# Nanobody design against a mycobacterial MarR-family regulator

The target was a MarR-family DNA-binding transcriptional regulator from Mycobacteriaceae.

Target sequence: MKGVTELAKADKRRADGPGARTVTESTTMLLIAAGRLAQRRFEAALAEQNLTLRHIGAIGHLARNPELSYSDLARRARVTPQSMHATIGQLVDLGAVVTETRGRASYPRLTERGHELLAFAADASSACDETLGIEESVVAELREELKKVALQSFADESLS

Starting nanobody, numbered sequentially along the chain: QVQLQESGGGLVQAGGSLRLSCAASGTTFDALPMGWYRQAPGKEREFVAAIFDDELELYADSVKGRFTISRDNAKNTVYLQMNSLKPEDTAVYYCAVLTLDLDQVAFTFYWGQGTQVTVSS

All structures and outcomes here were computed predictions, and none was measured in an experiment.

Step 1. L102V+D103G changed the binder's CDR3. Leu102 had grazed the target's Leu53, Ile56 and Gly57, while Asp103 had rested against Gly57 and Ala77 and hydrogen-bonded to His61. Per the model, the pair probably boosted affinity, and this design became the current lead. Val102 settled against target Ile56, and Gly103 lay lightly along Leu53, Arg54 and Gly57. In the framework, Tyr37 gained a hydrogen bond to the backbone of target Glu157. Smaller residues may have fitted the loop to this helix well enough to offset the lost His61 bond, though neither swap was tested alone.

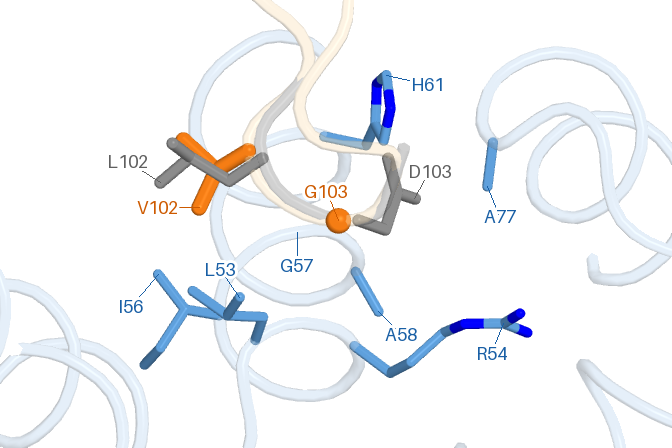
L102V+D103G near target Leu53, Ile56, Gly57 and His61, with old side chains in gray, new ones in orange and target residues in blue. Here and below, any dashes link polar atoms that lie close in one sampled model; only those that persist from model to model count as bonds in the text.

Step 2. F29D+F109M replaced two binder phenylalanines. Phe29 in CDR1 had no lasting contact, and Phe109 in CDR3 had leaned on target Phe154 and Glu157. Following these swaps, the modelled complex was more stable, and both were kept. Met109 held the same partners, while Asp29 just reached target Arg64. An acid may have suited that basic neighbourhood, or flexible methionine may have fitted better than a ring.

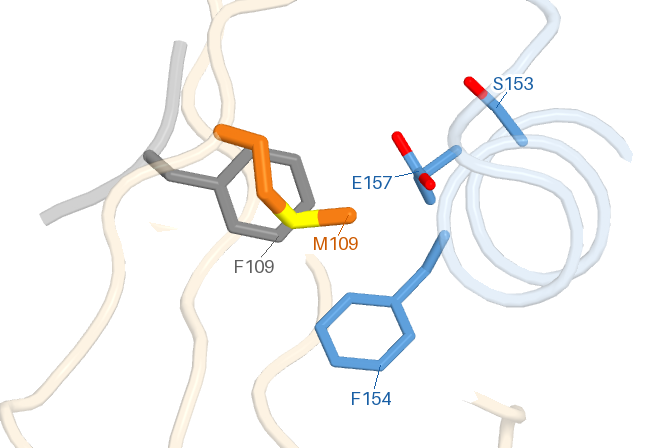
F109M beside target Ser153, Phe154 and Glu157.

Step 3. I51Y+D101G altered Ile51 in CDR2, which had brushed target Leu151, and Asp101 in CDR3, which had brushed target His61 and Arg76. The predicted binding verdict was much worse, and the pair was dropped. Tyr51 still only skimmed Leu151, and Gly101 had no steady partner. These small contact changes did not explain so large a loss. Tyrosine may have crowded the nanobody's own core, or glycine may have loosened CDR3.

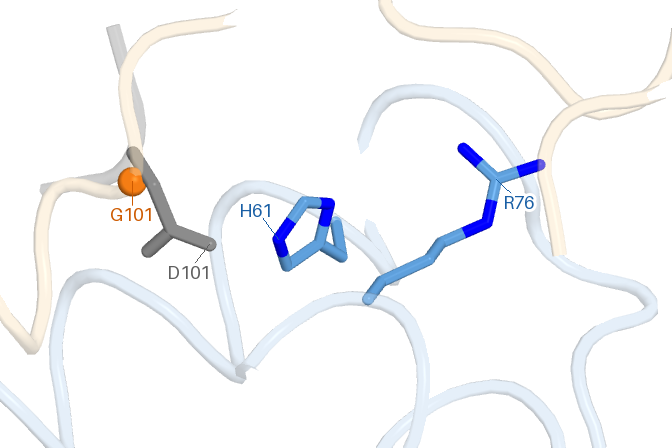
D101G with target His61 and Arg76.

Step 4. P33A shortened a CDR1 residue that had pressed against target Ala150, Leu151 and Phe154. By the model's estimate, the swap probably raised affinity, and it joined the current lead. Ala33 made no lasting contact, and the binder shifted on the target. Its Tyr37 traded hydrogen bonds to the backbone of target Phe154, Ala155 and Glu157 for one to the backbone of Leu151. Binder Phe47 and Leu56 met target Leu151 and Glu144, respectively. Removing the proline ring seemingly allowed a better seat along this helix.

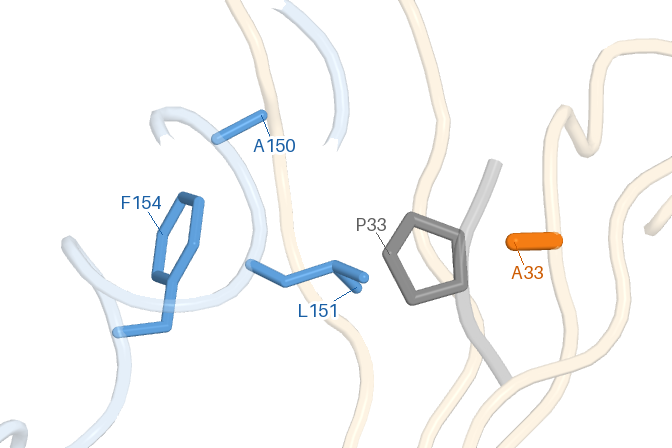
P33A beside target Ala150, Leu151 and Phe154.

Step 5. D54R+Y110G changed Asp54 in CDR2, which had formed a salt bridge with target Lys147, and Tyr110 in CDR3, which had grazed target Arg78. With these swaps the computed complex was less stable, so the current lead stood. Neither new residue held a contact, and the pose moved, taking binder Tyr37 and Phe47 off target Leu151. Reversing a charge beside a lysine was a plausible cause, although losing the tyrosine could also have mattered.

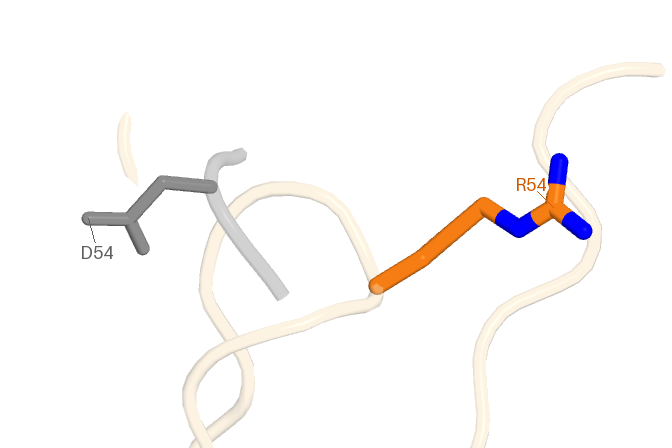
D54R with the old binder laid onto the new pose and no target residue near enough to draw.

Step 6. L56I+T108V involved Leu56 in CDR2, which had rested on target Glu144, and Thr108 in CDR3, which had rested on target Arg78. Predicted binding stayed about steady, and the swaps were not adopted. Ile56 kept the Glu144 contact, while Val108 lightly touched target Arg78 and Phe154. Both sites appeared to tolerate a side chain of similar size.

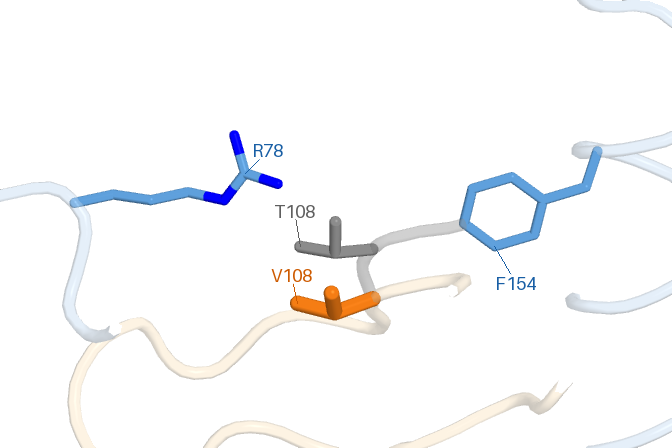
T108V with target Arg78 and Phe154.

Step 7. D29T+D30G removed two acids from CDR1. In the current lead, Asp29 had formed salt bridges with target Arg64 and Arg76 and hydrogen bonds with Arg64 and Asn65. Asp30 had only skimmed target His61 and Arg64. Per the model, the pair probably left affinity about unchanged, and it was not kept. Thr29 retained a faint touch on Arg64, and Gly30 had none. The polar network was perhaps worth less than it looked, as is common for exposed salt bridges, or Gly30 compensated for its loss.

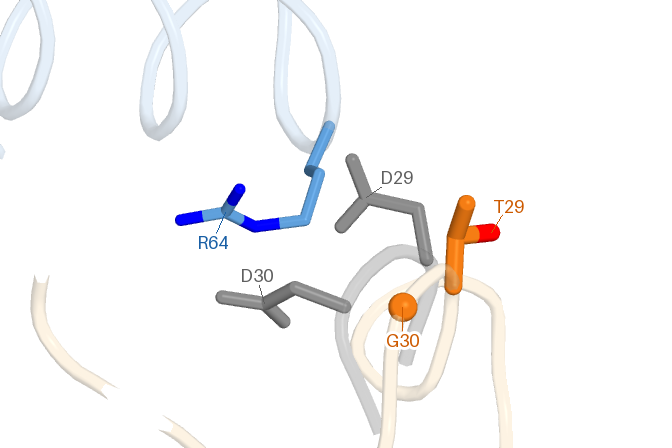
D29T+D30G near target Arg64, with the old binder laid onto the new pose.

Step 8. D29A+A50P changed the same Asp29, together with Ala50 in CDR2, which had sat against target Leu151. Following the swaps, the predicted complex was less stable, and both were discarded. Ala29 made only glancing contact with target Arg64, as did Pro50 with Leu151. Since step 7 had lost the Asp29 network without evident cost, proline was the likelier cause, as it lacks the backbone NH used in strand pairing.

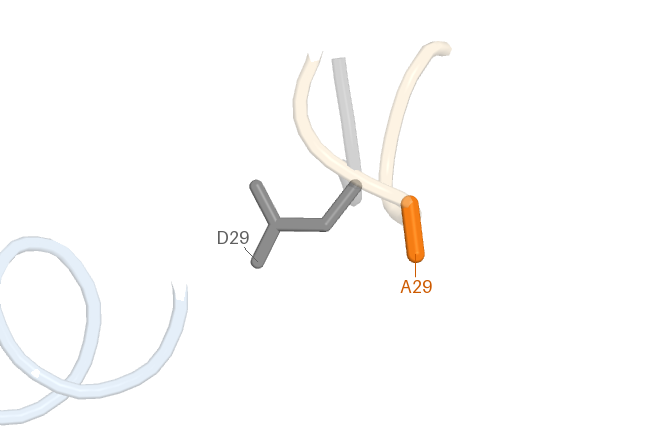
D29A with the old binder overlaid on the new pose and no target residue within drawing range.

Step 9. D29N+L98Y neutralized Asp29, the partner of target Arg64 and Arg76, and enlarged Leu98 in CDR3, which had nestled against target Ala150 and Phe154. The computed verdict on binding was a large decline, and the current lead stayed. Asn29 lost steady contact. Tyr98 kept both of leucine's partners, added target Leu151 and hydrogen-bonded to the Ala150 backbone. Those extra contacts may have come at the price of forcing a bulky ring with a polar tip into a nonpolar site, though the two swaps were not separated.

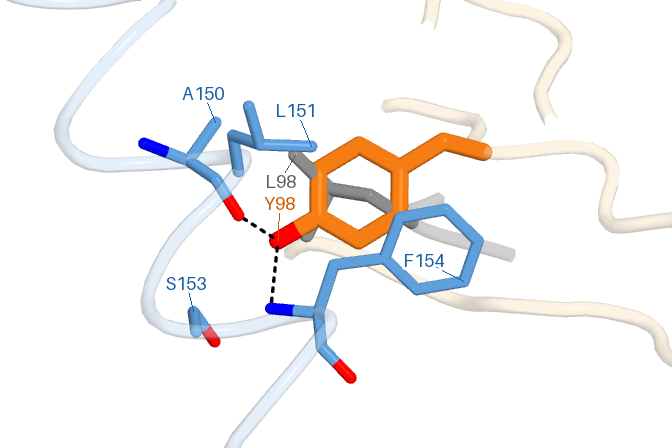
L98Y among target Ala150, Leu151, Ser153 and Phe154.

Step 10. V102W replaced the CDR3 valine that had lain against target Ile56 and Gly57. According to the model, this probably lowered affinity sharply, and it was rejected. Trp102 kept Ile56 and reached target Phe42 and Ser125, while binder Asp101 gained a hydrogen bond to target His61. The loss belonged to this one swap, but the added contacts did not account for it. The indole was perhaps too large to sit there without strain.

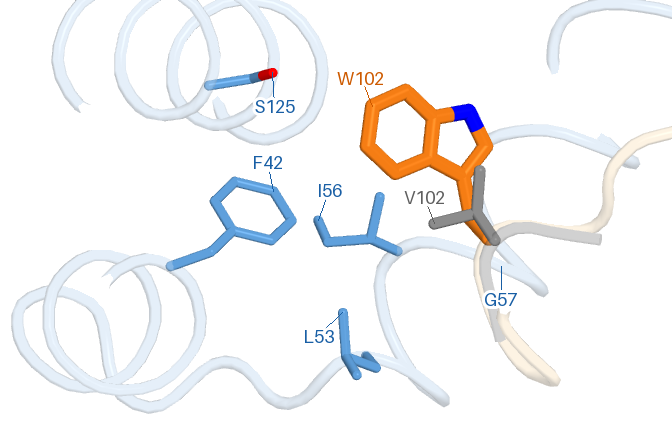
V102W among target Phe42, Ile56, Gly57 and Ser125.

Step 11. D29Q+D30Y returned to CDR1, where Asp29 had bonded to target Arg64, Asn65 and Arg76, and Asp30 had brushed His61 and Arg64. After these swaps the modelled complex was less stable, and neither was retained. Gln29 had no steady partner, while Tyr30 lay against Arg64. Given the neutral result of step 7, this stretch of loop seemed to accept small replacements more readily than large ones.

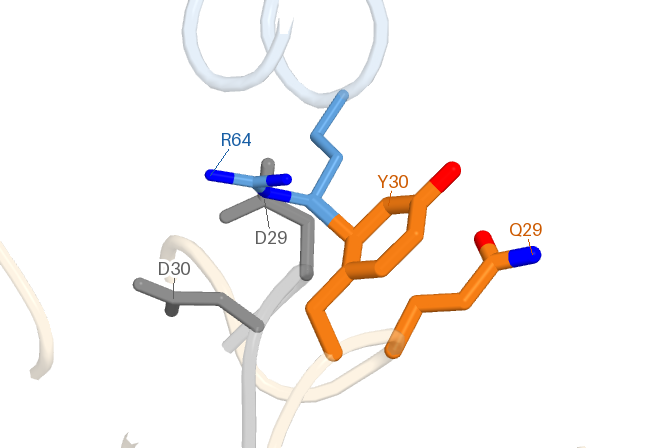
D29Q+D30Y by target Arg64, with the old binder superposed on the new pose.

Step 12. D54Y+T108W put aromatic residues in place of binder Asp54, the salt-bridge partner of target Lys147, and Thr108, the neighbour of target Arg78. Predicted binding worsened greatly, and the pair was dropped. Tyr54 made no lasting contact, Trp108 stayed against Arg78, and framework Trp111 came away from target Phe154. As in step 5, the decline accompanied loss of the salt bridge, but crowding by the new tryptophan may have contributed.

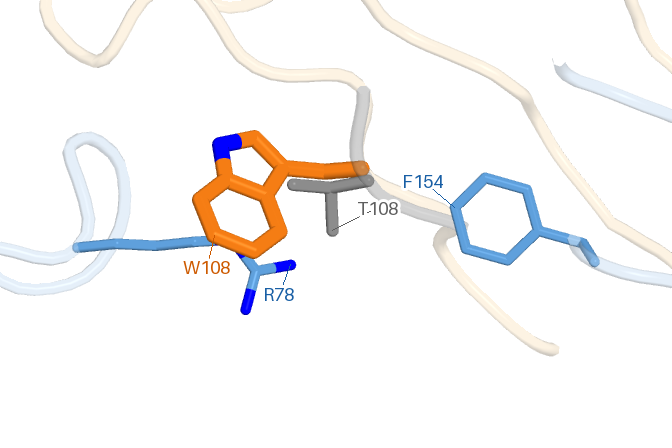
T108W beside target Arg78 and Phe154.

Step 13. D29P+L58S changed Asp29, with its polar links around target Arg64, and Leu58 in CDR2, which had lain along target Lys148. Per the model, the pair probably cut affinity substantially, so the current lead was unchanged. Pro29 held no contact, Ser58 merely grazed target Leu151, and binder Trp111 again left target Phe154. Proline may have distorted CDR1, and serine likely offered too little nonpolar surface to replace leucine.

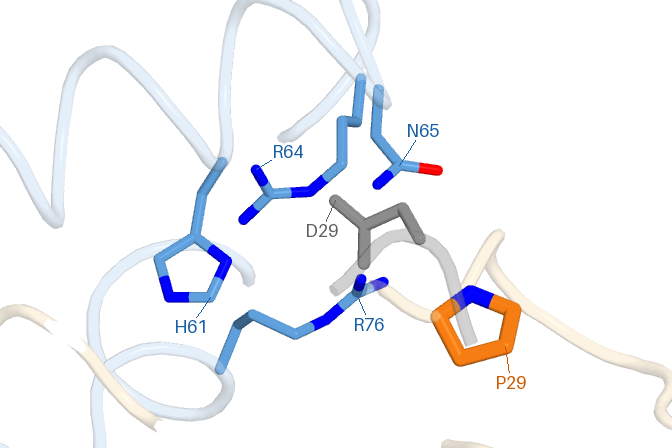
D29P with target His61, Arg64, Asn65 and Arg76.

Step 14. T99V+D101R altered CDR3, where Thr99 had no steady contact and Asp101 had lightly touched target Arg76, Ala77 and Arg78. Following the swaps, the computed complex was more stable, and this became the current lead. Val99 stayed out of contact. Arg101 hydrogen-bonded to the Ala77 backbone and lay against Ala77 and Arg78, while binder Gln104 gained contact with target Ala77 and Val79. Arginine's reach may have outweighed repulsion from nearby Arg78, although Val99 could have helped by shaping the loop.

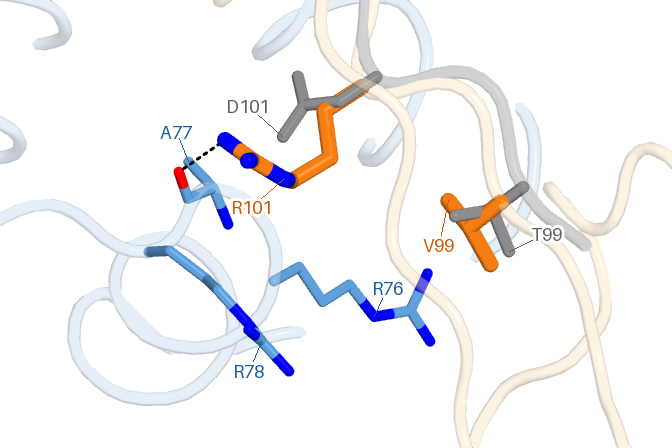
T99V+D101R with target Arg76, Ala77 and Arg78.

Step 15. D30S+M109D changed binder Asp30, which had skimmed target His61, Arg64 and Arg76, and Met109, whose backbone had hydrogen-bonded to target Glu157. The modelled binding verdict was worse, and the swaps were left out. Ser30 formed a hydrogen bond with Arg64, while Asp109 sat against target Phe154 and Glu157. Repulsion between Asp109 and Glu157 was the likeliest explanation.

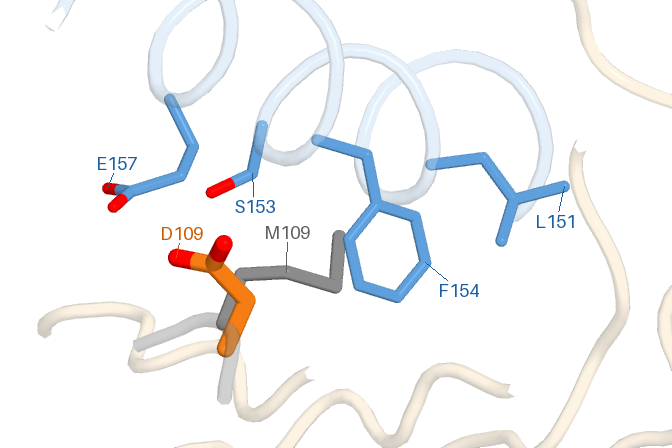
M109D near target Leu151, Phe154 and Glu157.

Step 16. F52N+L58F changed CDR2, where Phe52 had covered target Lys147 and Leu151, and Leu58 had spanned target Glu144, Lys148 and Leu151. In the model, the pair probably reduced affinity, and it was not kept. Asn52 hydrogen-bonded to Glu144 and stayed against Lys147 but lost Leu151, while Phe58 kept only Lys148 and Leu151. The new polar bond may have been poor compensation for the lost nonpolar cover, or Phe58 may have fitted less well than leucine.

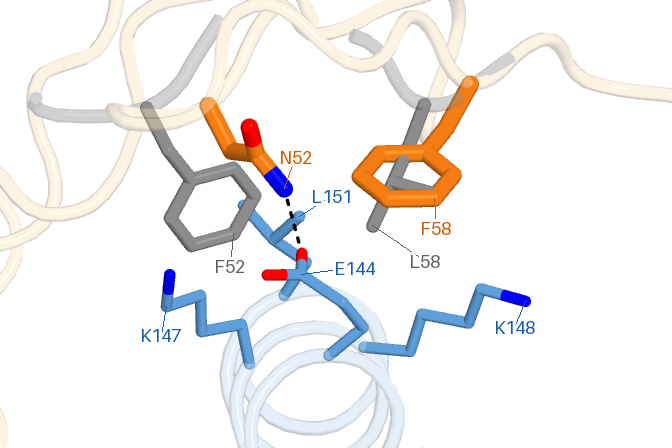
F52N+L58F along target Glu144, Lys147, Lys148 and Leu151.

The best design overall came from step 14. It carried F29D+P33A+T99V+D101R+L102V+D103G+F109M and was predicted to bind far better than the start, with a confidently modelled interface.

Final sequence: QVQLQESGGGLVQAGGSLRLSCAASGTTDDALAMGWYRQAPGKEREFVAAIFDDELELYADSVKGRFTISRDNAKNTVYLQMNSLKPEDTAVYYCAVLVLRVGQVAFTMYWGQGTQVTVSS

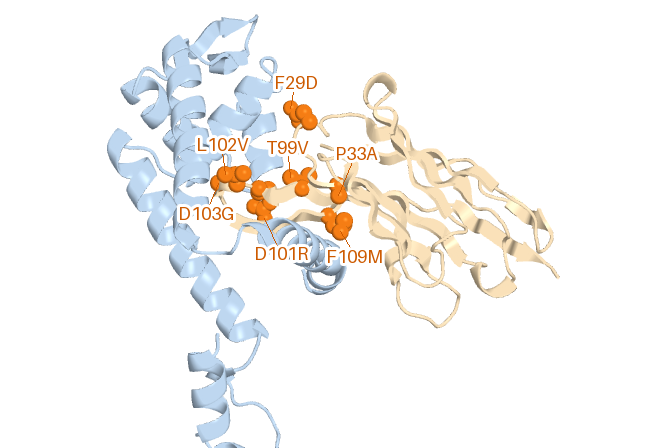
The final complex, with the target in pale blue, the binder in pale orange and side chains that differ from the start as orange spheres.

The predictions favored a largely nonpolar binder face over target Ala150, Leu151 and Phe154. Framework Tyr37, Arg45, Phe47 and Trp111 supplied it, together with Ala50, Phe52, Leu58, Leu98 and Phe107 in the loops. Along the same helix, they favored alanine over proline at binder position 33, an acid at 54 facing target Lys147, leucine or isoleucine at 56, and an uncharged residue at 109 beside target Glu157. In CDR3, the preferred combination was compact Val102 and Gly103, with Arg101, Gln104 and Thr108 along target Ala77 to Val79. Binder Asp29 suited target Arg64, although threonine did about as well when paired with Gly30.

The clearest thing to avoid was tryptophan at binder position 102. On the weaker evidence of paired swaps, the predictions also disfavored large aromatics at 51, 98 and 108, proline at 29 or 50, small polar residues at 52 or 58, and loss of the acid at 54. Fit appeared to matter more than added contact, since several bulky swaps touched more of the target in designs predicted to bind less well.